Nanobody variants against an S4 domain protein

How do you cover a patch of greasy side chains when charged ones sit right beside it? That was the problem posed by this site on an RNA-binding S4 domain-containing protein from Sphingosinicellaceae. Its strands presented valine, isoleucine and proline, while its loops carried arginine and aspartate, which are costly to take out of water without a partner.

The target sequence: MRLDKFLWFARLAPSRSQAQDLCESRRLRIDGRVVDRASALVRAGSVLSWPRGDEIIVVRVEGLPERRGPYVEARGFYTDLTPGRQAVTMAAQHDPLPEGLALA

The starting nanobody: EVQLVESGGGLVQPGGSLTLSCAASGSTISSYLMAWYRQAPGKKRELVAGITSSGTAFYMDSVKGRFTISRDNAKNSVYLQMNSLRAEDTAVYYCAALVVRRGELEDYWGQGTLVTVSS

A model of the two together, with the target as the first chain:
Amino acid sequence: MRLDKFLWFARLAPSRSQAQDLCESRRLRIDGRVVDRASALVRAGSVLSWPRGDEIIVVRVEGLPERRGPYVEARGFYTDLTPGRQAVTMAAQHDPLPEGLALA
Amino acid sequence: EVQLVESGGGLVQPGGSLTLSCAASGSTISSYLMAWYRQAPGKKRELVAGITSSGTAFYMDSVKGRFTISRDNAKNSVYLQMNSLRAEDTAVYYCAALVVRRGELEDYWGQGTLVTVSS
Repeated sequence: MRLDKFLWFARLAPSRSQAQDLCESRRLRIDGRVVDRASALVRAGSVLSWPRGDEIIVVRVEGLPERRGPYVEARGFYTDLTPGRQAVTMAAQHDPLPEGLALA
Repeated sequence: EVQLVESGGGLVQPGGSLTLSCAASGSTISSYLMAWYRQAPGKKRELVAGITSSGTAFYMDSVKGRFTISRDNAKNSVYLQMNSLRAEDTAVYYCAALVVRRGELEDYWGQGTLVTVSS
């Protein structure tokens, strides 16, 4: 699957153009290798990493989406490995139901 | 700036086990994404495993279930436990440290340690 399409369908980028810009910026790695084309291929098991602000975003591709679906569907296509995300989510700042269960 | 030195490579028989170590100096690794890569003769360097600054490990499919990455921030070190070794695991293994500086993803590499799996 094309990298830019994956990023857009999985809601890891907010638009097709921003997904393409990220792919062509030479700041994104697939399996640790720098890519520079939006047409680079990803597969289930691919590890993607790129900078966002002061952090390194790291995701593992779990599957390949066929559409840009709602967030609850999109998050099932990757595992978020980004440092610190688990600690923030598990903090006692709020403890409502999981986001996908609380909204209709 | 961080300097990385790998050790623990050697000759091992198929089905055997080996532990690689990566000692860091010049900077603490606590905020770094740490990874192991390998390069077999005639092949491109490939990711093997990584571990985030929060301790979350991830693995490529070829080694999942056989290899375990870990970090010890107090010893400023990263380890790769390799079990059930196969001939295709023969490679030079590299330790890498990744960090963001001025919006750019930067990486630092060791010189590598040779692992040979042969009967």

Nothing here was measured; every structure and every effect on binding was a prediction. Residues are numbered sequentially along each chain, not by an antibody scheme.

In the starting model, binder L47, F58 and M60 gathered around target V47, binder L33 and L105 lay against target I56, and binder D107 paired with target R29. Each mutant was compared with its parent, the best design up to that point.

1. With D107I applied, predicted binding was reduced. In the parent, this CDR3 aspartate formed a salt bridge with target R29. Isoleucine has no charge to offer an arginine, which probably explains why the mutant could not be placed reliably on the target. The aspartate stayed.

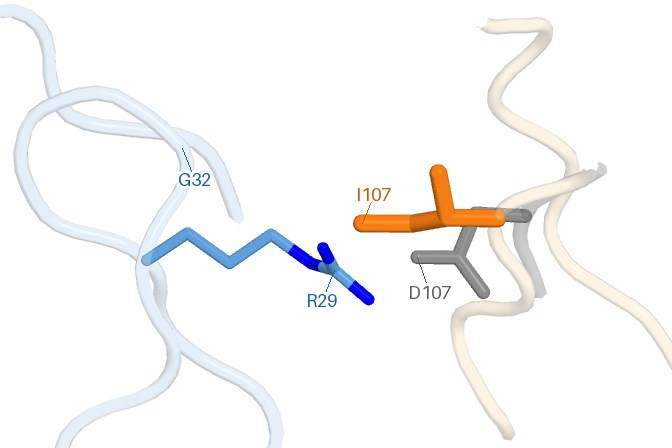
D107I laid onto the parent's pose near target R29 and G32, with the old side chain gray, the new one orange and target residues blue. In every panel, a dashed line is a polar contact in that particular model; a bond that most other predictions lack is treated as absent in the text.

2. So, the L105M mutant versus the parent: it was predicted to bind far more tightly. The CDR3 leucine had rested on target I56, whereas methionine also reached target R29, W50 and P51. Elsewhere, binder S54 met target P83. A longer, unbranched, flexible side chain seemingly followed this surface better, and the mutant became the parent.

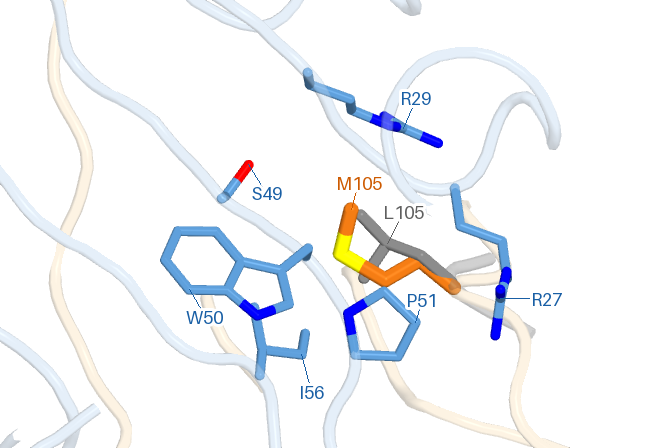
L105M among target R29, W50, P51 and I56.

3. When T56Y and L98W went in together, predicted affinity fell. In CDR2, threonine had only grazed target L81, while tyrosine lay against target L81 and Q86. In CDR3, leucine had brushed target R29 and I56, while tryptophan met target G32, S49 and I56. The added contact did not explain the loss; perhaps one ring, or both, fitted awkwardly. Neither was kept.

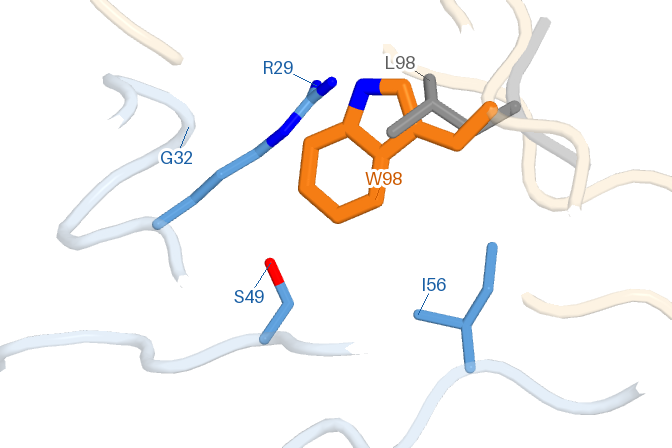
L98W with target R29, G32, S49 and I56.

4. Modelling M105Q suggested far poorer binding. Methionine had spanned target R29, W50, P51 and I56, but with glutamine no dependable complex emerged. The two side chains are similar in length, so the likely trouble was a polar amide on a largely nonpolar surface. Methionine remained.

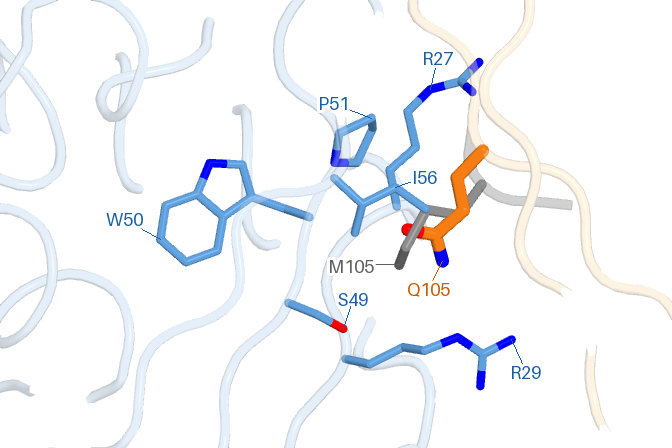
M105Q beside target R29, W50, P51 and I56.

5. With T52L and Y59L applied, both in CDR2, predicted binding was enhanced. Threonine had touched target P83; leucine instead settled against target V58 and T82, plausibly a good match for their methyl groups. Binder position 59 made no lasting contact before or after. Binder K44 also lost its close approach to the like-charged target R33. The credit could not be divided, and both substitutions passed into the new parent.

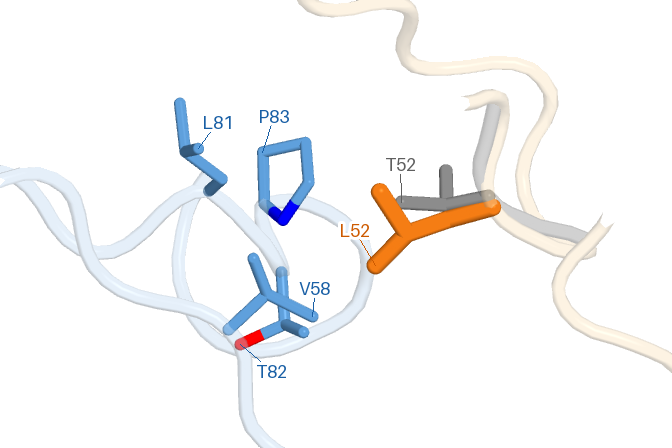
T52L with target V58, L81, T82 and P83.

6. The F58Y mutant versus the parent: they were expected to bind about equally. Either CDR2 ring covered target V47, V58 and L81, so the added hydroxyl apparently neither helped nor interfered. The parent kept its phenylalanine.

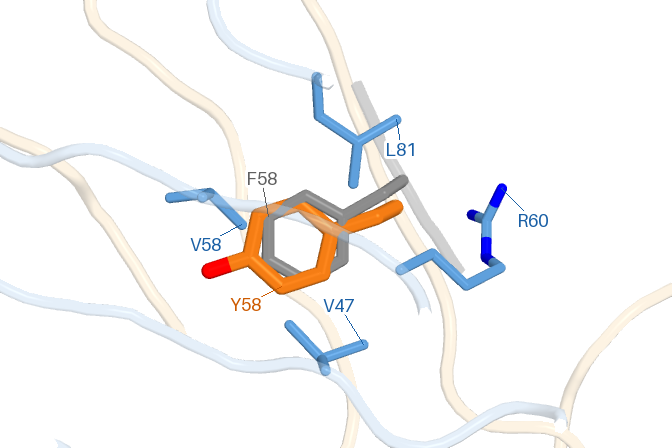
F58Y with target V47, V58, R60 and L81.

7. When M105Q was put into this newer parent, computed affinity fell sharply. Here methionine had contacted target R29, S49, W50, P51 and I56, and glutamine again left the binder without a credible placement. The CDR2 changes evidently could not make up for a polar group at this spot, and the parent stood.

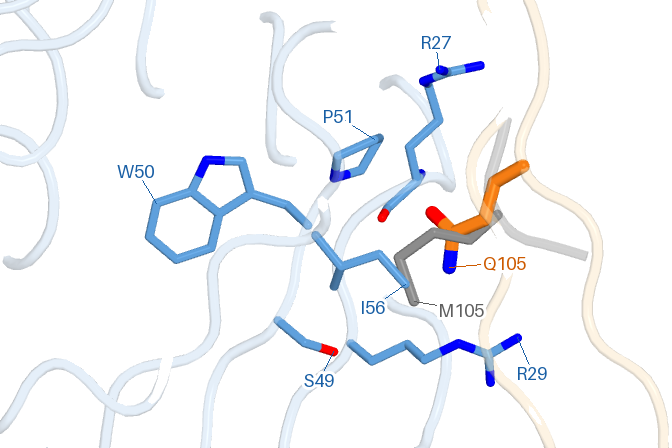
M105Q among target R29, S49, W50, P51 and I56.

8. The prediction for L52F suggested poorer binding. Phenylalanine kept leucine's contacts with target V58 and T82 and added target L81 and P83. However, binder F58 came away from target V47, and binder M60 from target D31. The larger ring may have made room for itself at their expense. Leucine was retained.

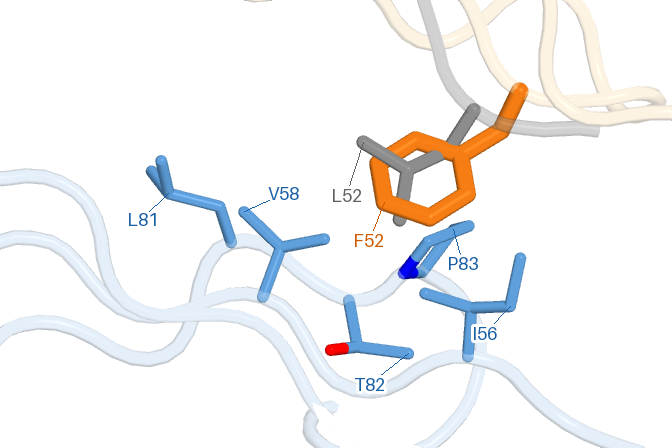
L52F beside target V58, L81, T82 and P83.

9. With L98T applied, modelled binding improved. Leucine had only skimmed target R29 and I56, whereas the smaller threonine sat against that isoleucine. Binder M105 gained a backbone hydrogen bond to target R29, while binder K44 lost a contact with target R33. Less bulk may have let CDR3 settle more snugly. This mutant became the parent.

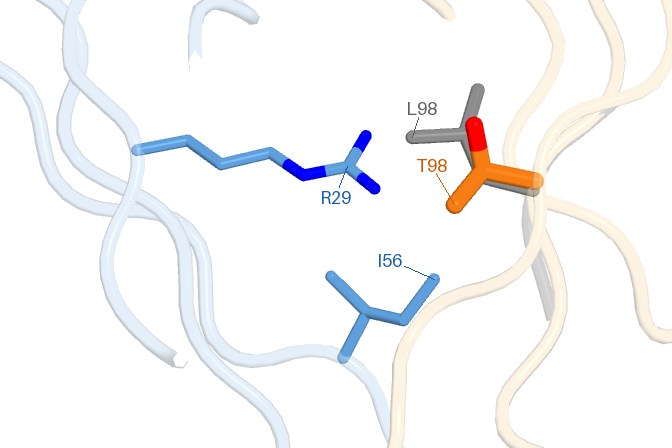
L98T with target R29 and I56.

10. So, V100A versus the parent: predicted binding was about the same. The CDR3 valine had touched target P51, D54 and I56; alanine exchanged the proline for target E55. Binder R102 and G103 gained backbone hydrogen bonds with target G53, and R102 another with target D54, but binder M105 lost its bond to target R29. Gains and losses seemed to cancel, and valine stayed.

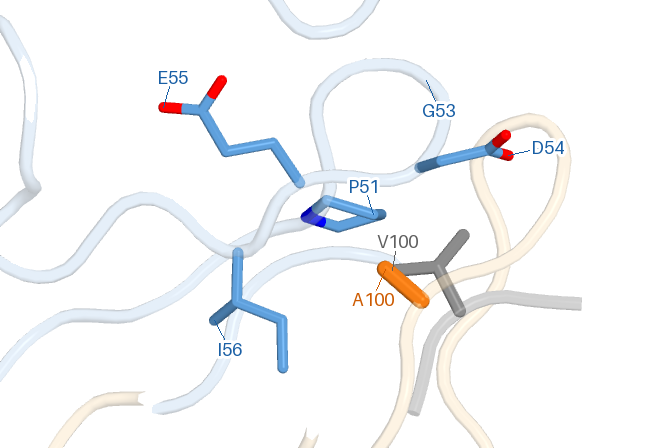
V100A with target P51, G53, D54, E55 and I56.

11. When S31N went into the binder, predicted affinity held. Neither serine nor asparagine at this CDR1 position engaged the target consistently, which would account for the indifference. Binder T56 slipped off target P83 at no evident cost. The substitution was not carried forward.

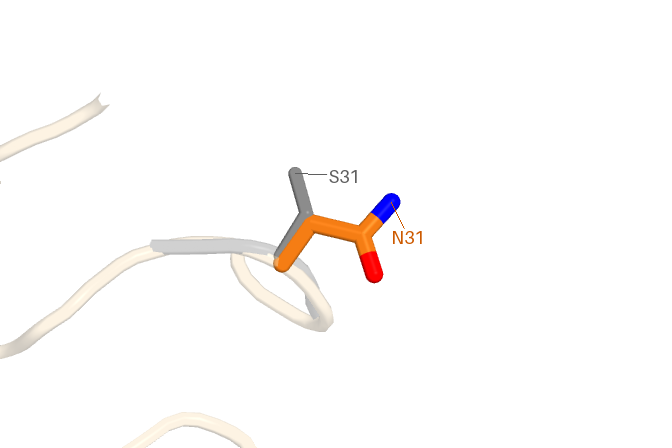
S31N, with no target residue near enough to be drawn.

12. Modelling L52T with D107E suggested far poorer binding. Threonine gave up leucine's contacts with target V58 and T82 and returned to target P83. Glutamate kept the salt bridge to target R29, but binder M105 lost its hydrogen bond to that arginine, and binder T56 left target P83. Reduced nonpolar contact, the longer acid, or both could have been responsible. The parent was unchanged.

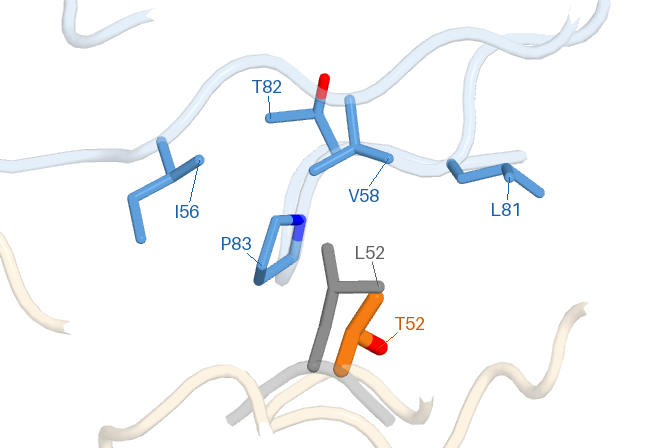
L52T near target V58, L81, T82 and P83.

13. With F58R and D107N applied, predicted binding was greatly reduced, and no trustworthy arrangement of the complex appeared. Arginine brought a charge to where phenylalanine had covered target V47, V58 and L81, while asparagine removed the charge that had paired with target R29. Either could have done the harm, and both were dropped.

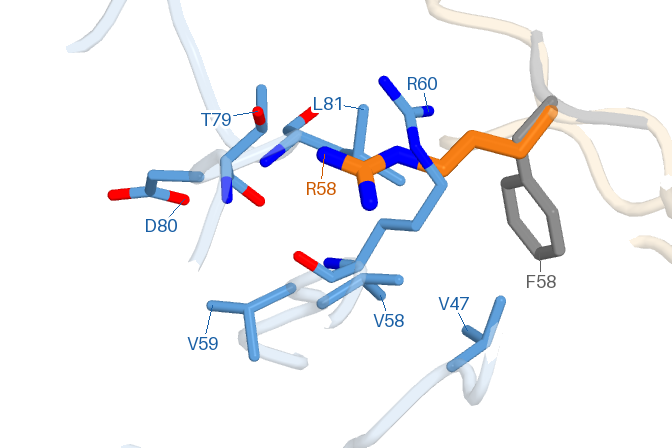
F58R laid onto the parent's pose near target V47, V58, R60 and L81.

14. The mutant carrying F58E and D107Y versus the parent: it was predicted to bind far more weakly, and its position on the target was uncertain. An acid now replaced the ring on target V47, V58 and L81, and a neutral ring replaced the acid at target R29. Both looked like chemical mismatches, though their effects could not be separated. Neither was kept.

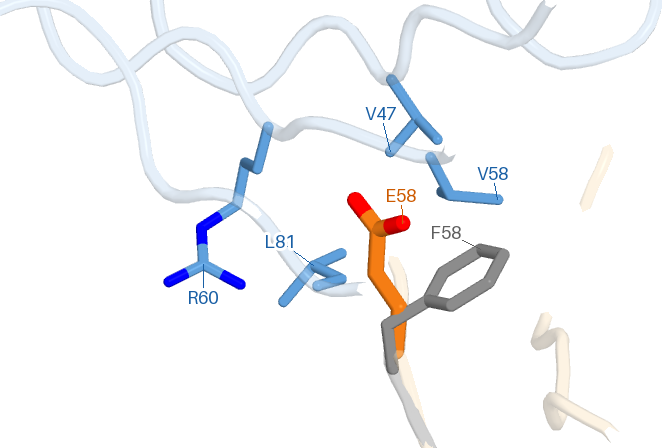
F58E laid onto the parent's pose beside target V47, V58, R60 and L81.

15. When L52Y was put in, computed affinity fell steeply. Tyrosine retained leucine's contacts with target V58 and T82, added target P83, and hydrogen-bonded to the backbone of target I56 and V58. Those contacts did not explain the drop, but together with the phenylalanine result it hinted that a ring was too bulky here. Leucine stayed.

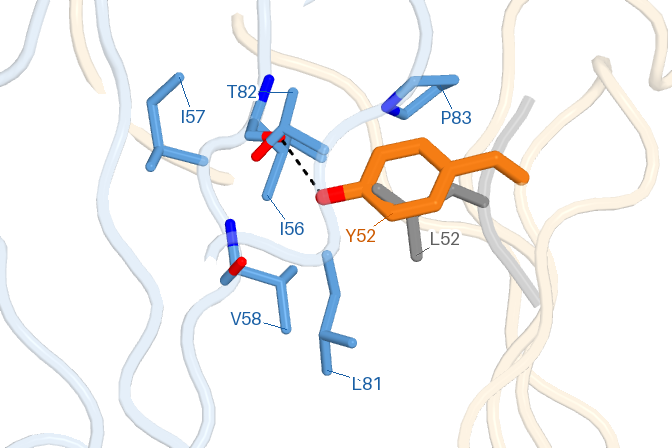
L52Y with target I56, V58, T82 and P83.

16. Modelling F58Y, now in the parent carrying T98, suggested essentially unchanged binding. Tyrosine again lay on target V47, V58 and L81, just as phenylalanine had, so the shared ring appeared to be what mattered. Phenylalanine was retained.

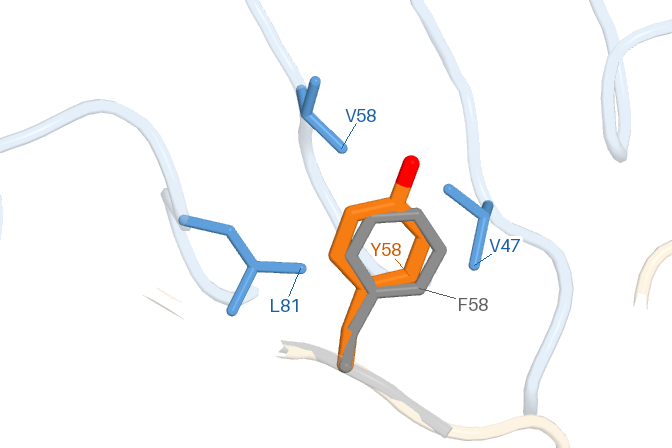
F58Y against target V47, V58 and L81.

17. With L33M applied, predicted binding was maintained. Both CDR1 side chains leaned on target I56, and binder T56 lost its contact with target P83. Methionine found no further partners here, unlike at binder position 105, which may be why it brought no gain. The parent stood.

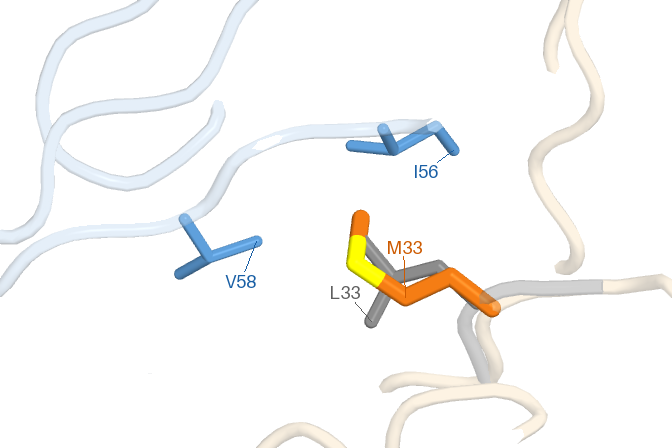
L33M beside target I56 and V58.

The best design overall was mutant 9, carrying T52L, Y59L, L98T and L105M. It was predicted to bind far better than the start, with a confidently modelled interface.

Its sequence: EVQLVESGGGLVQPGGSLTLSCAASGSTISSYLMAWYRQAPGKKRELVAGILSSGTAFLMDSVKGRFTISRDNAKNSVYLQMNSLRAEDTAVYYCAATVVRRGEMEDYWGQGTLVTVSS

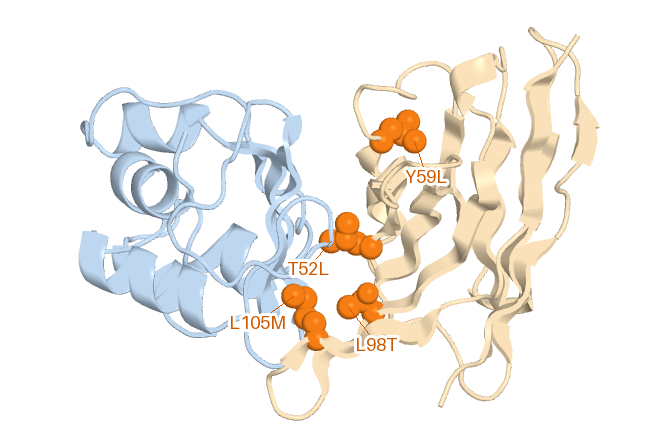
The whole final complex, with the target pale blue, the binder pale orange and the side chains changed by T52L, Y59L, L98T and L105M as orange spheres.

So what did this target want from a binder? In CDR3, the predictions favored a flexible, nonpolar methionine at 105 across target R29, W50, P51 and I56, a compact threonine at 98, and an aspartate at 107 to pair with target R29. In CDR2, they favored an aromatic ring at 58 over target V47, V58 and L81, and a medium-sized aliphatic leucine at 52, whose gain was seen only alongside Y59L. Binder positions 31, 33 and 100 tolerated the modest changes tried.

The predictions argued against a polar amide at binder position 105, rings at 52 and loss of the acid at 107, and, from paired substitutions only, against a charge at 58. They favored side chains that matched the local surface in size and polarity over those that merely touched more of it.